Client: The target is a TusA-related sulfurtransferase from Halanaerobium.

Target sequence: MTIVIDCIGDPCPLPLIKTERRLRKLNSGEQICLQIDHNCALNIIPEWARKKGFQVKVEKTPYLEWNIYIKKVQKKQVQEEVVLKEQKNQ

Starting minibinder: PPPSEAEMRAGIEGLMAQVRKDPEFRAVMRDLADALKNRPSAVKDKIRAVRRLMVAKGLNGLLEQVSELFHSRRFMRMLGERLDREL

Co-folded model of the target and the binder:
Amino acid sequence: MTIVIDCIGDPCPLPLIKTERRLRKLNSGEQICLQIDHNCALNIIPEWARKKGFQVKVEKTPYLEWNIYIKKVQKKQVQEEVVLKEQKNQ
Amino acid sequence: PPPSEAEMRAGIEGLMAQVRKDPEFRAVMRDLADALKNRPSAVKDKIRAVRRLMVAKGLNGLLEQVSELFHSRRFMRMLGERLDREL
Repeated sequence: MTIVIDCIGDPCPLPLIKTERRLRKLNSGEQICLQIDHNCALNIIPEWARKKGFQVKVEKTPYLEWNIYIKKVQKKQVQEEVVLKEQKNQ
Repeated sequence: PPPSEAEMRAGIEGLMAQVRKDPEFRAVMRDLADALKNRPSAVKDKIRAVRRLMVAKGLNGLLEQVSELFHSRRFMRMLGERLDREL
């Protein structure tokens, strides 16, 4: 499930504030799509999110805007892989 | 860094050239001018409409020229003043 945060036209630091608030509530399997049109946000937010431990992908649109996808590392998928490997060994 | 005076003036002239020749572009820019004066909370949506119209009209070069300028308070003041004089 992707939660869209529309920050087109928002001045800094508003995109960061909105993103941080939503990330605190992010569940496993969810991701955020942050929409921006400002280089300040583009230069800051991906690095900030990666330092926080999130997976980040940046996508440029035809409108000279960016979609920043921010995703929680999925602990359930890691546990499922471990369980599958243990079953194979048995 | 902040945009230069030359960049801001060139951006305004590029936008005004479209205002003068395209009634649809002029209408959207008039809405932006009104928001700049009277409805600051609507400015974001009007800039978005301008960005969308530039792509729809094949004005991607102009969009590249002005996209970051829309975030400059000084540029927006200069643009609003110019629109007030010509519209």

Consultant: All structures and binding outcomes here are computed predictions, not laboratory measurements.

Client: What do Arg48Tyr and His71Phe do to the binder?

Consultant: Predicted affinity falls sharply. In the starting binder, Arg48 on helix 3 forms a salt bridge with target Asp6 and rests against Ile8, while loop residue His71 hydrogen-bonds to target Asp37. Tyrosine lacks the charge and phenylalanine the hydrogen-bonding nitrogens, so either could explain why no reliable pose emerges.

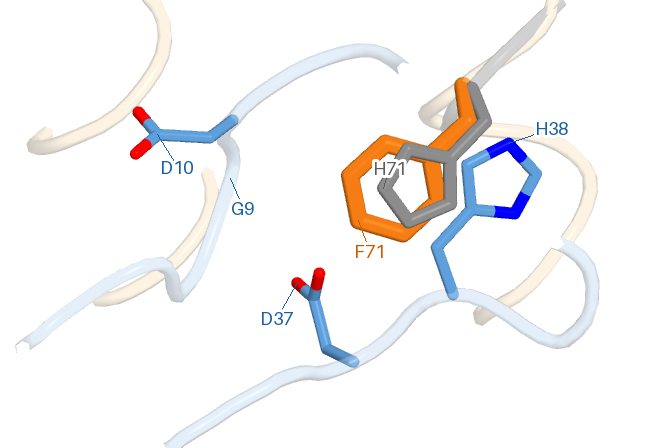
His71Phe is overlaid on the starting pose near target Asp37 and His38, with the old side chain gray, the new orange and target residues blue. The close-ups each come from a single predicted structure, whose polar contacts are dashed; some don't hold up in repeat predictions, and the text doesn't count them.

Client: What about Arg51Met with Leu63Ile?

Consultant: This candidate is predicted to bind far worse and cannot be placed reliably. Binder Arg51, on helix 3, pairs with target Asp37 and Glu65 and hydrogen-bonds to the backbone of Tyr63 and Leu64. Methionine cannot replace those bonds, though reshaping binder Leu63, which meets the same tyrosine and leucine from helix 4, may also matter.

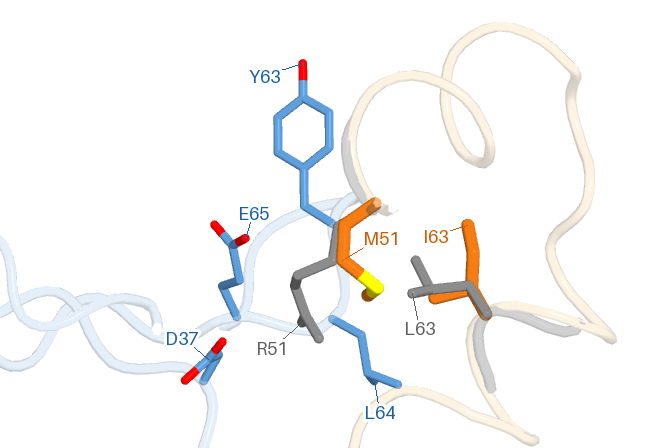
Arg51Met and Leu63Ile are overlaid on the starting pose near target Asp37, Tyr63, Leu64 and Glu65.

Client: And Arg52Lys with Glu68Tyr?

Consultant: The predicted effect is negative, and the pose is uncertain. Binder Arg52 lies against target Tyr63 and pairs with Glu65; binder Glu68 hydrogen-bonds to target His38 and Asn39. Lysine keeps the charge but loses arginine's flat tip, and bulky tyrosine may disrupt the hydrogen bonds.

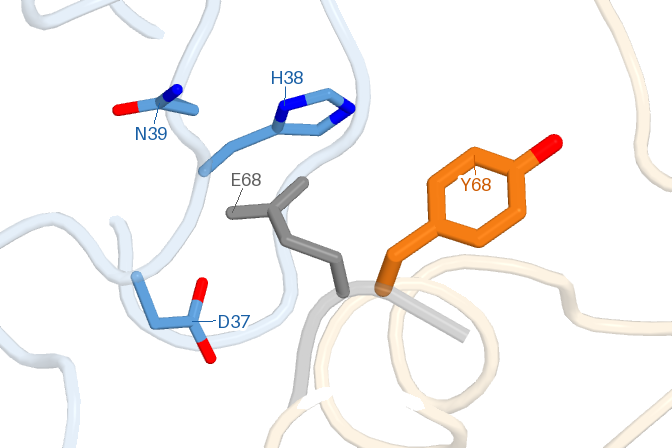
Glu68Tyr is shown beside target Asp37, His38 and Asn39.

Client: How do Arg51Leu and Ser67Val fare?

Consultant: They are strongly disfavored by the calculation, with no dependable pose. Leucine probably leaves the target's Asp37 without a charged partner. Binder Ser67, on helix 4, touches target Leu64, but valine's effect there cannot be separated out.

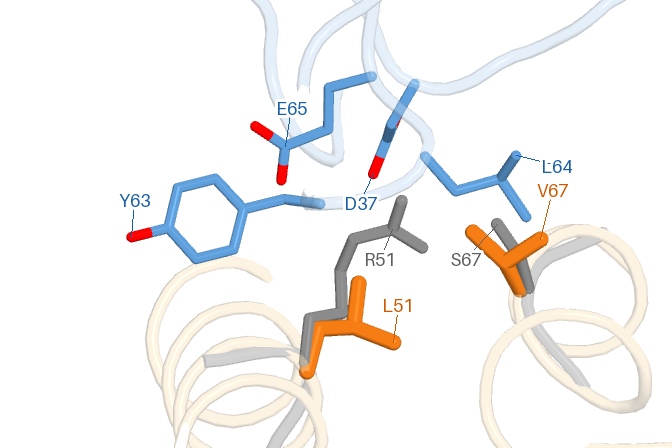
Arg51Leu and Ser67Val are overlaid on the starting pose near target Asp37, Leu64 and Glu65.

Client: What about Arg51His with Val55Ser?

Consultant: Predicted affinity drops steeply, and placement is unreliable. Histidine is shorter than arginine and mostly uncharged, while serine gives up binder Val55's hydrophobic surface against target Tyr63. Both losses could contribute.

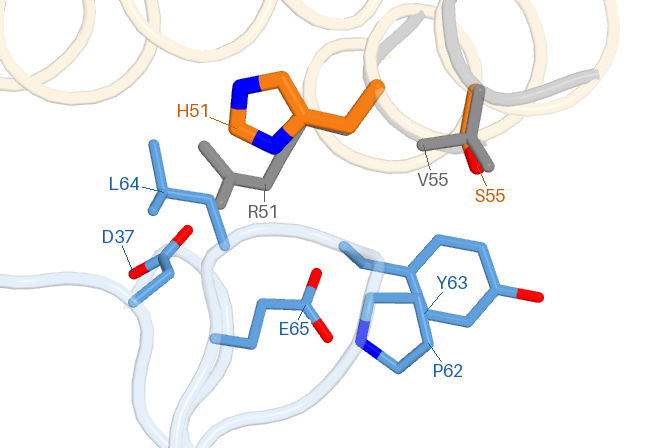
Arg51His and Val55Ser are overlaid on the starting pose near target Asp37, Tyr63 and Glu65.

Client: And Lys46Ala with Arg82Glu?

Consultant: The pair is predicted to be neutral, so the starting design remains the baseline. These positions, on helices 3 and 5, make no lasting target contact before or after. Elsewhere, binder Glu64 replaces Ser67 against target Leu64.

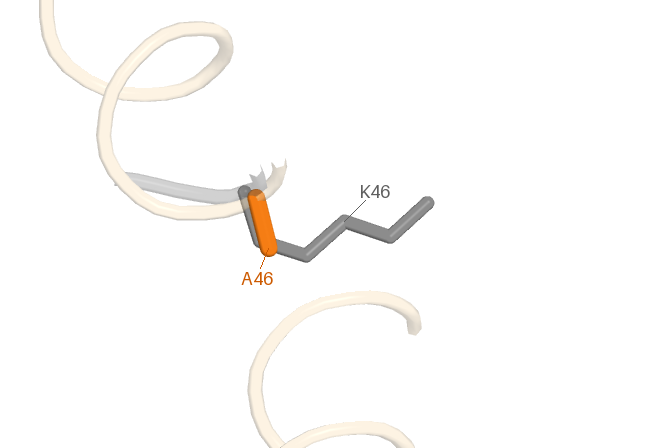
Lys46Ala is shown with no target residue close enough to draw.

Client: What does Lys46Gly do alone?

Consultant: It is predicted to bind better and becomes the baseline. Position 46 still sits off the interface, but binder Arg48 gains a hydrogen bond to target Gln35, binder Arg51 settles against target Glu65, and binder Lys44 shifts its packing from target Ile8 to Asp6. Glycine may let helix 3 adjust in a way alanine does not.

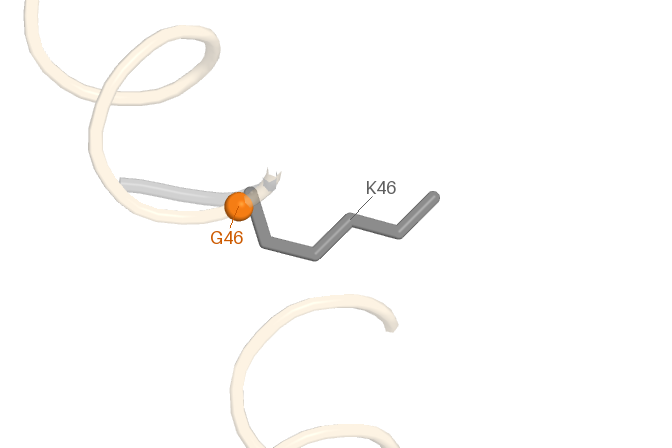
Lys46Gly is shown with the old binder overlaid on the new pose and no target residue nearby.

Client: How about adding Ala17Arg and Phe70Ile?

Consultant: Predicted affinity rises greatly, and both join the baseline. Position 17, on helix 1, stays off the interface. On helix 4, Phe70 grazes target Gly9, and isoleucine also brushes target Asp37. Binder Arg51 gains packing against target Tyr63 but loses its bond to the Leu64 backbone. These small shifts don't explain so large a gain, and neither mutation can take sole credit.

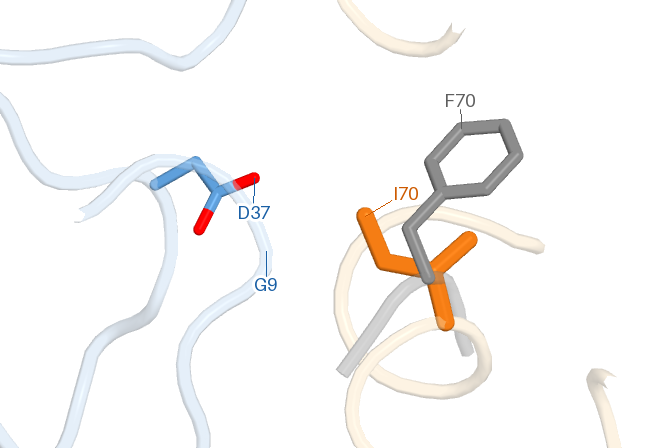
Phe70Ile is shown beside target Gly9 and Asp37.

Client: And Leu32Phe with Asp84Ala?

Consultant: They are predicted to be beneficial, making this candidate the baseline. Neither position, on helices 2 and 5, engages the target steadily, and the unchanged contacts offer no explanation.

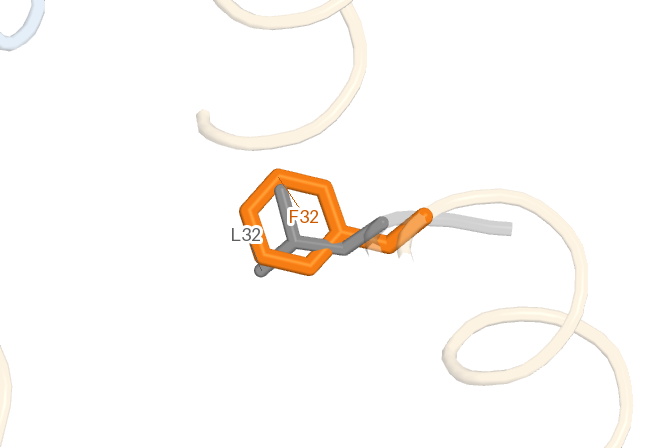
Leu32Phe is shown with no target residue close enough to draw.

Client: What happens with Arg52Gly?

Consultant: It is predicted to be highly deleterious. The salt bridge to target Glu65 disappears and contact with Tyr63 becomes marginal. Binder Glu64 and His71 also lose touch with target Leu64 and Pro11, respectively. This lone mutation suggests that position 52 needs a substantial side chain, probably for both charge and packing.

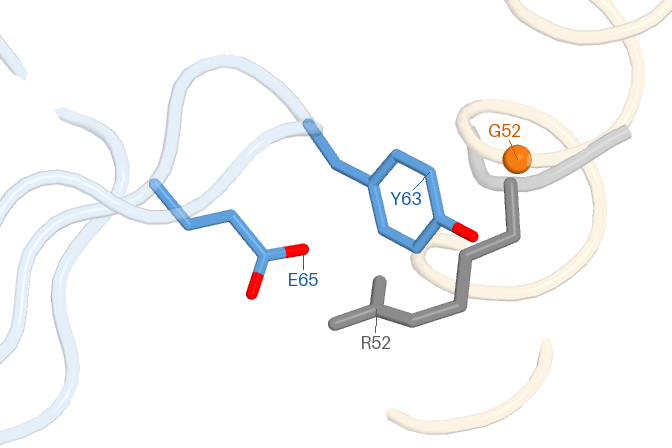
Arg52Gly is shown beside target Tyr63 and Glu65.

Client: And Ile70Val?

Consultant: Predicted affinity hardly moves, and the baseline keeps isoleucine. Valine skims target Gly9 and Asp37 just as lightly, so either branched side chain seems to fit. Elsewhere, gains and losses may cancel: binder Glu68 gains a hydrogen bond to target Asn39's backbone, while binder Arg51 loses its bond to target Tyr63's.

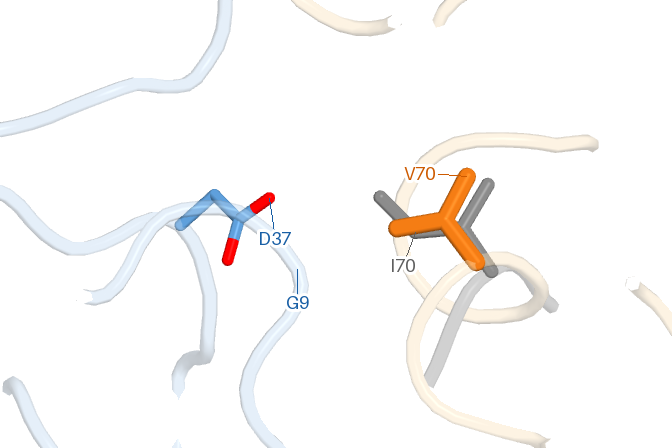
Ile70Val is shown beside target Gly9 and Asp37.

Client: What about Val55Leu with Leu63Ile?

Consultant: The predicted effect is neutral, so neither is kept. Binder Leu55 reaches target Leu64 as well as Tyr63, perhaps compensating as binder Ile63 and Glu64 draw away from that leucine and binder Arg51 loses contact with that tyrosine. Tolerance of Leu63Ile here also points to Arg51Met as the likelier cause of their earlier result.

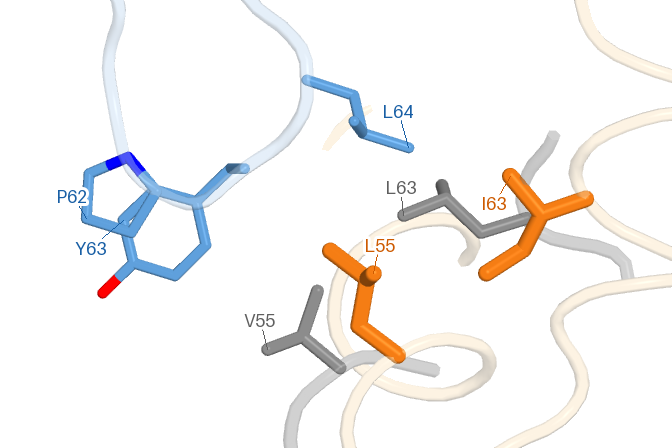
Val55Leu and Leu63Ile are shown beside target Pro62, Tyr63 and Leu64.

Client: How do Arg52Asn and Leu63Gln compare?

Consultant: This candidate is predicted to bind much worse than the baseline, with no trustworthy pose. Short, neutral asparagine cannot form a salt bridge with target Glu65, and glutamine replaces a hydrophobic partner of target Leu64 with a polar one. Either could be responsible.

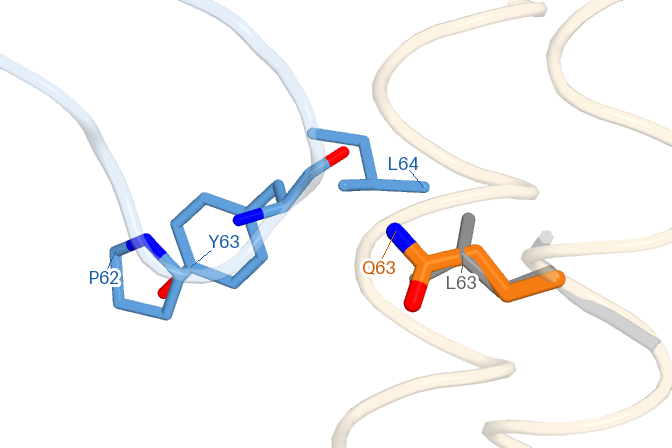
Leu63Gln is overlaid on the baseline pose near target Pro62, Tyr63 and Leu64.

Client: And Arg48Gln with Arg51His?

Consultant: The calculation heavily disfavors them and leaves the pose unresolved. Glutamine can still hydrogen-bond, but the pair removes positive charges facing target Asp6, Asp37 and Glu65, a likely cause.

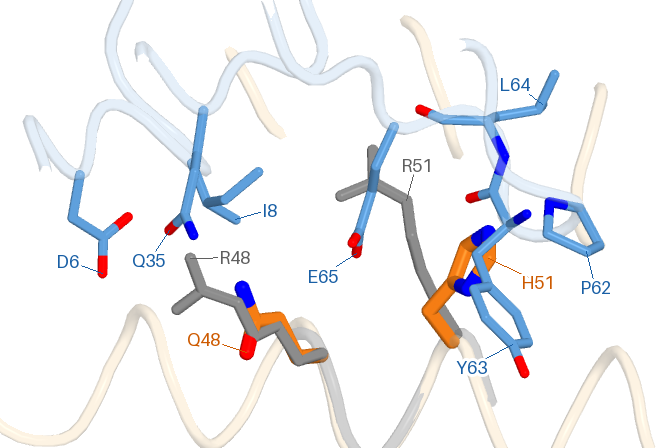
Arg48Gln and Arg51His are overlaid on the baseline pose near target Asp6, Gln35 and Glu65.

Client: What if Arg48Lys accompanies Arg51His?

Consultant: Predicted affinity again falls far, without a reliable pose. Lysine could in principle pair with target Asp6, but that charge is not enough alongside binder His51. Whether lysine alone would be tolerated remains open.

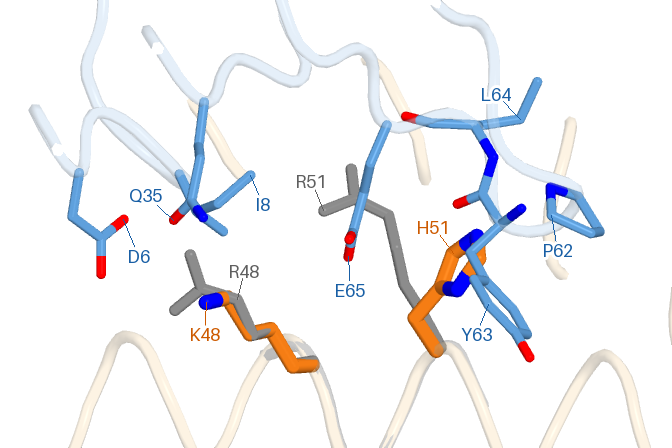
Arg48Lys and Arg51His are overlaid on the baseline pose near target Asp6, Gln35 and Glu65.

Client: And Arg48His by itself?

Consultant: The predicted effect is strongly negative. Even with Arg51 intact, the binder cannot be placed with confidence. Histidine probably lacks the reach and charge to pair with target Asp6, lie along Ile8 and bond to Gln35 as arginine does.

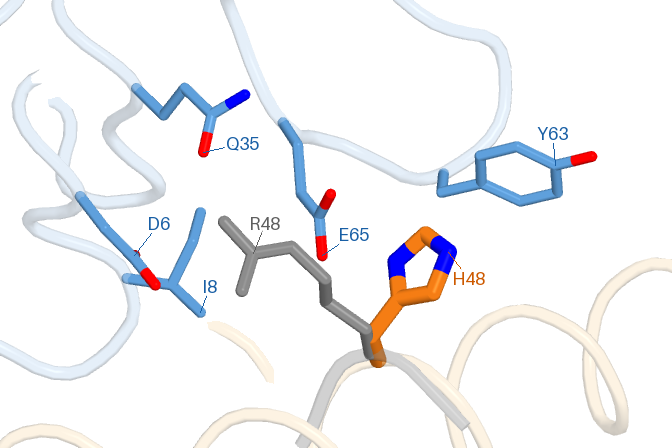
Arg48His is shown with target Asp6, Ile8 and Gln35.

Client: What about Arg51Ile with Val55Met?

Consultant: They are predicted to be severely deleterious, and the pose is uncertain. Isoleucine cannot supply the salt bridges to target Asp37 and Glu65, and the longer methionine might crowd target Tyr63.

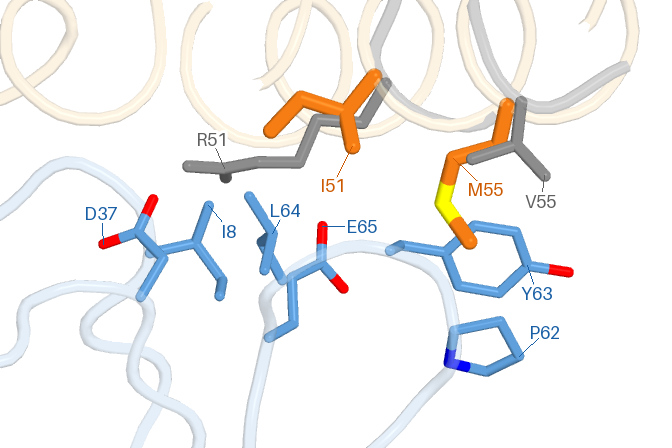
Arg51Ile and Val55Met are overlaid on the baseline pose near target Asp37, Tyr63 and Glu65.

Client: Which design comes out best overall?

Consultant: The one carrying Ala17Arg, Leu32Phe, Lys46Gly, Phe70Ile and Asp84Ala. It is predicted to bind far better than the start, with a confidently modelled interface.

Final sequence: PPPSEAEMRAGIEGLMRQVRKDPEFRAVMRDFADALKNRPSAVKDGIRAVRRLMVAKGLNGLLEQVSELIHSRRFMRMLGERLAREL

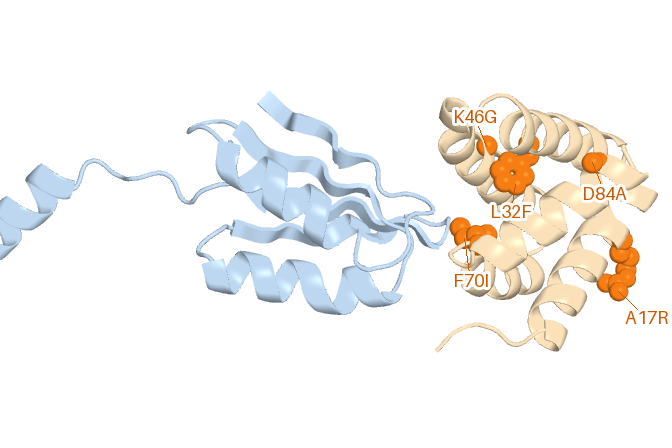
The final complex shows the target in pale blue, the binder in pale orange and the mutated side chains as orange spheres.

Client: So what does this target want from a binder?

Consultant: The predictions favor long, positive side chains on helix 3 facing the target's acidic residues: Arg48 for target Asp6, Arg51 for target Asp37 and Glu65, and Arg52 for target Glu65 and the ring of Tyr63. Single mutations support Arg48 and Arg52. Arg51 is never changed alone, but every candidate lacking it is predicted to bind far worse.

They also favor hydrophobic side chains at binder positions 55 and 63, against target Tyr63 and Leu64, with some latitude in shape. Binder Lys44 pairs with target Asp10 and binder His71 bonds to target Asp37, though neither is tested separately.

The mutations to avoid are those that shorten or neutralize the arginines, and possibly those that make positions 55 and 63 polar. The predicted gains come from keeping that core and changing residues at its edge or away from the target.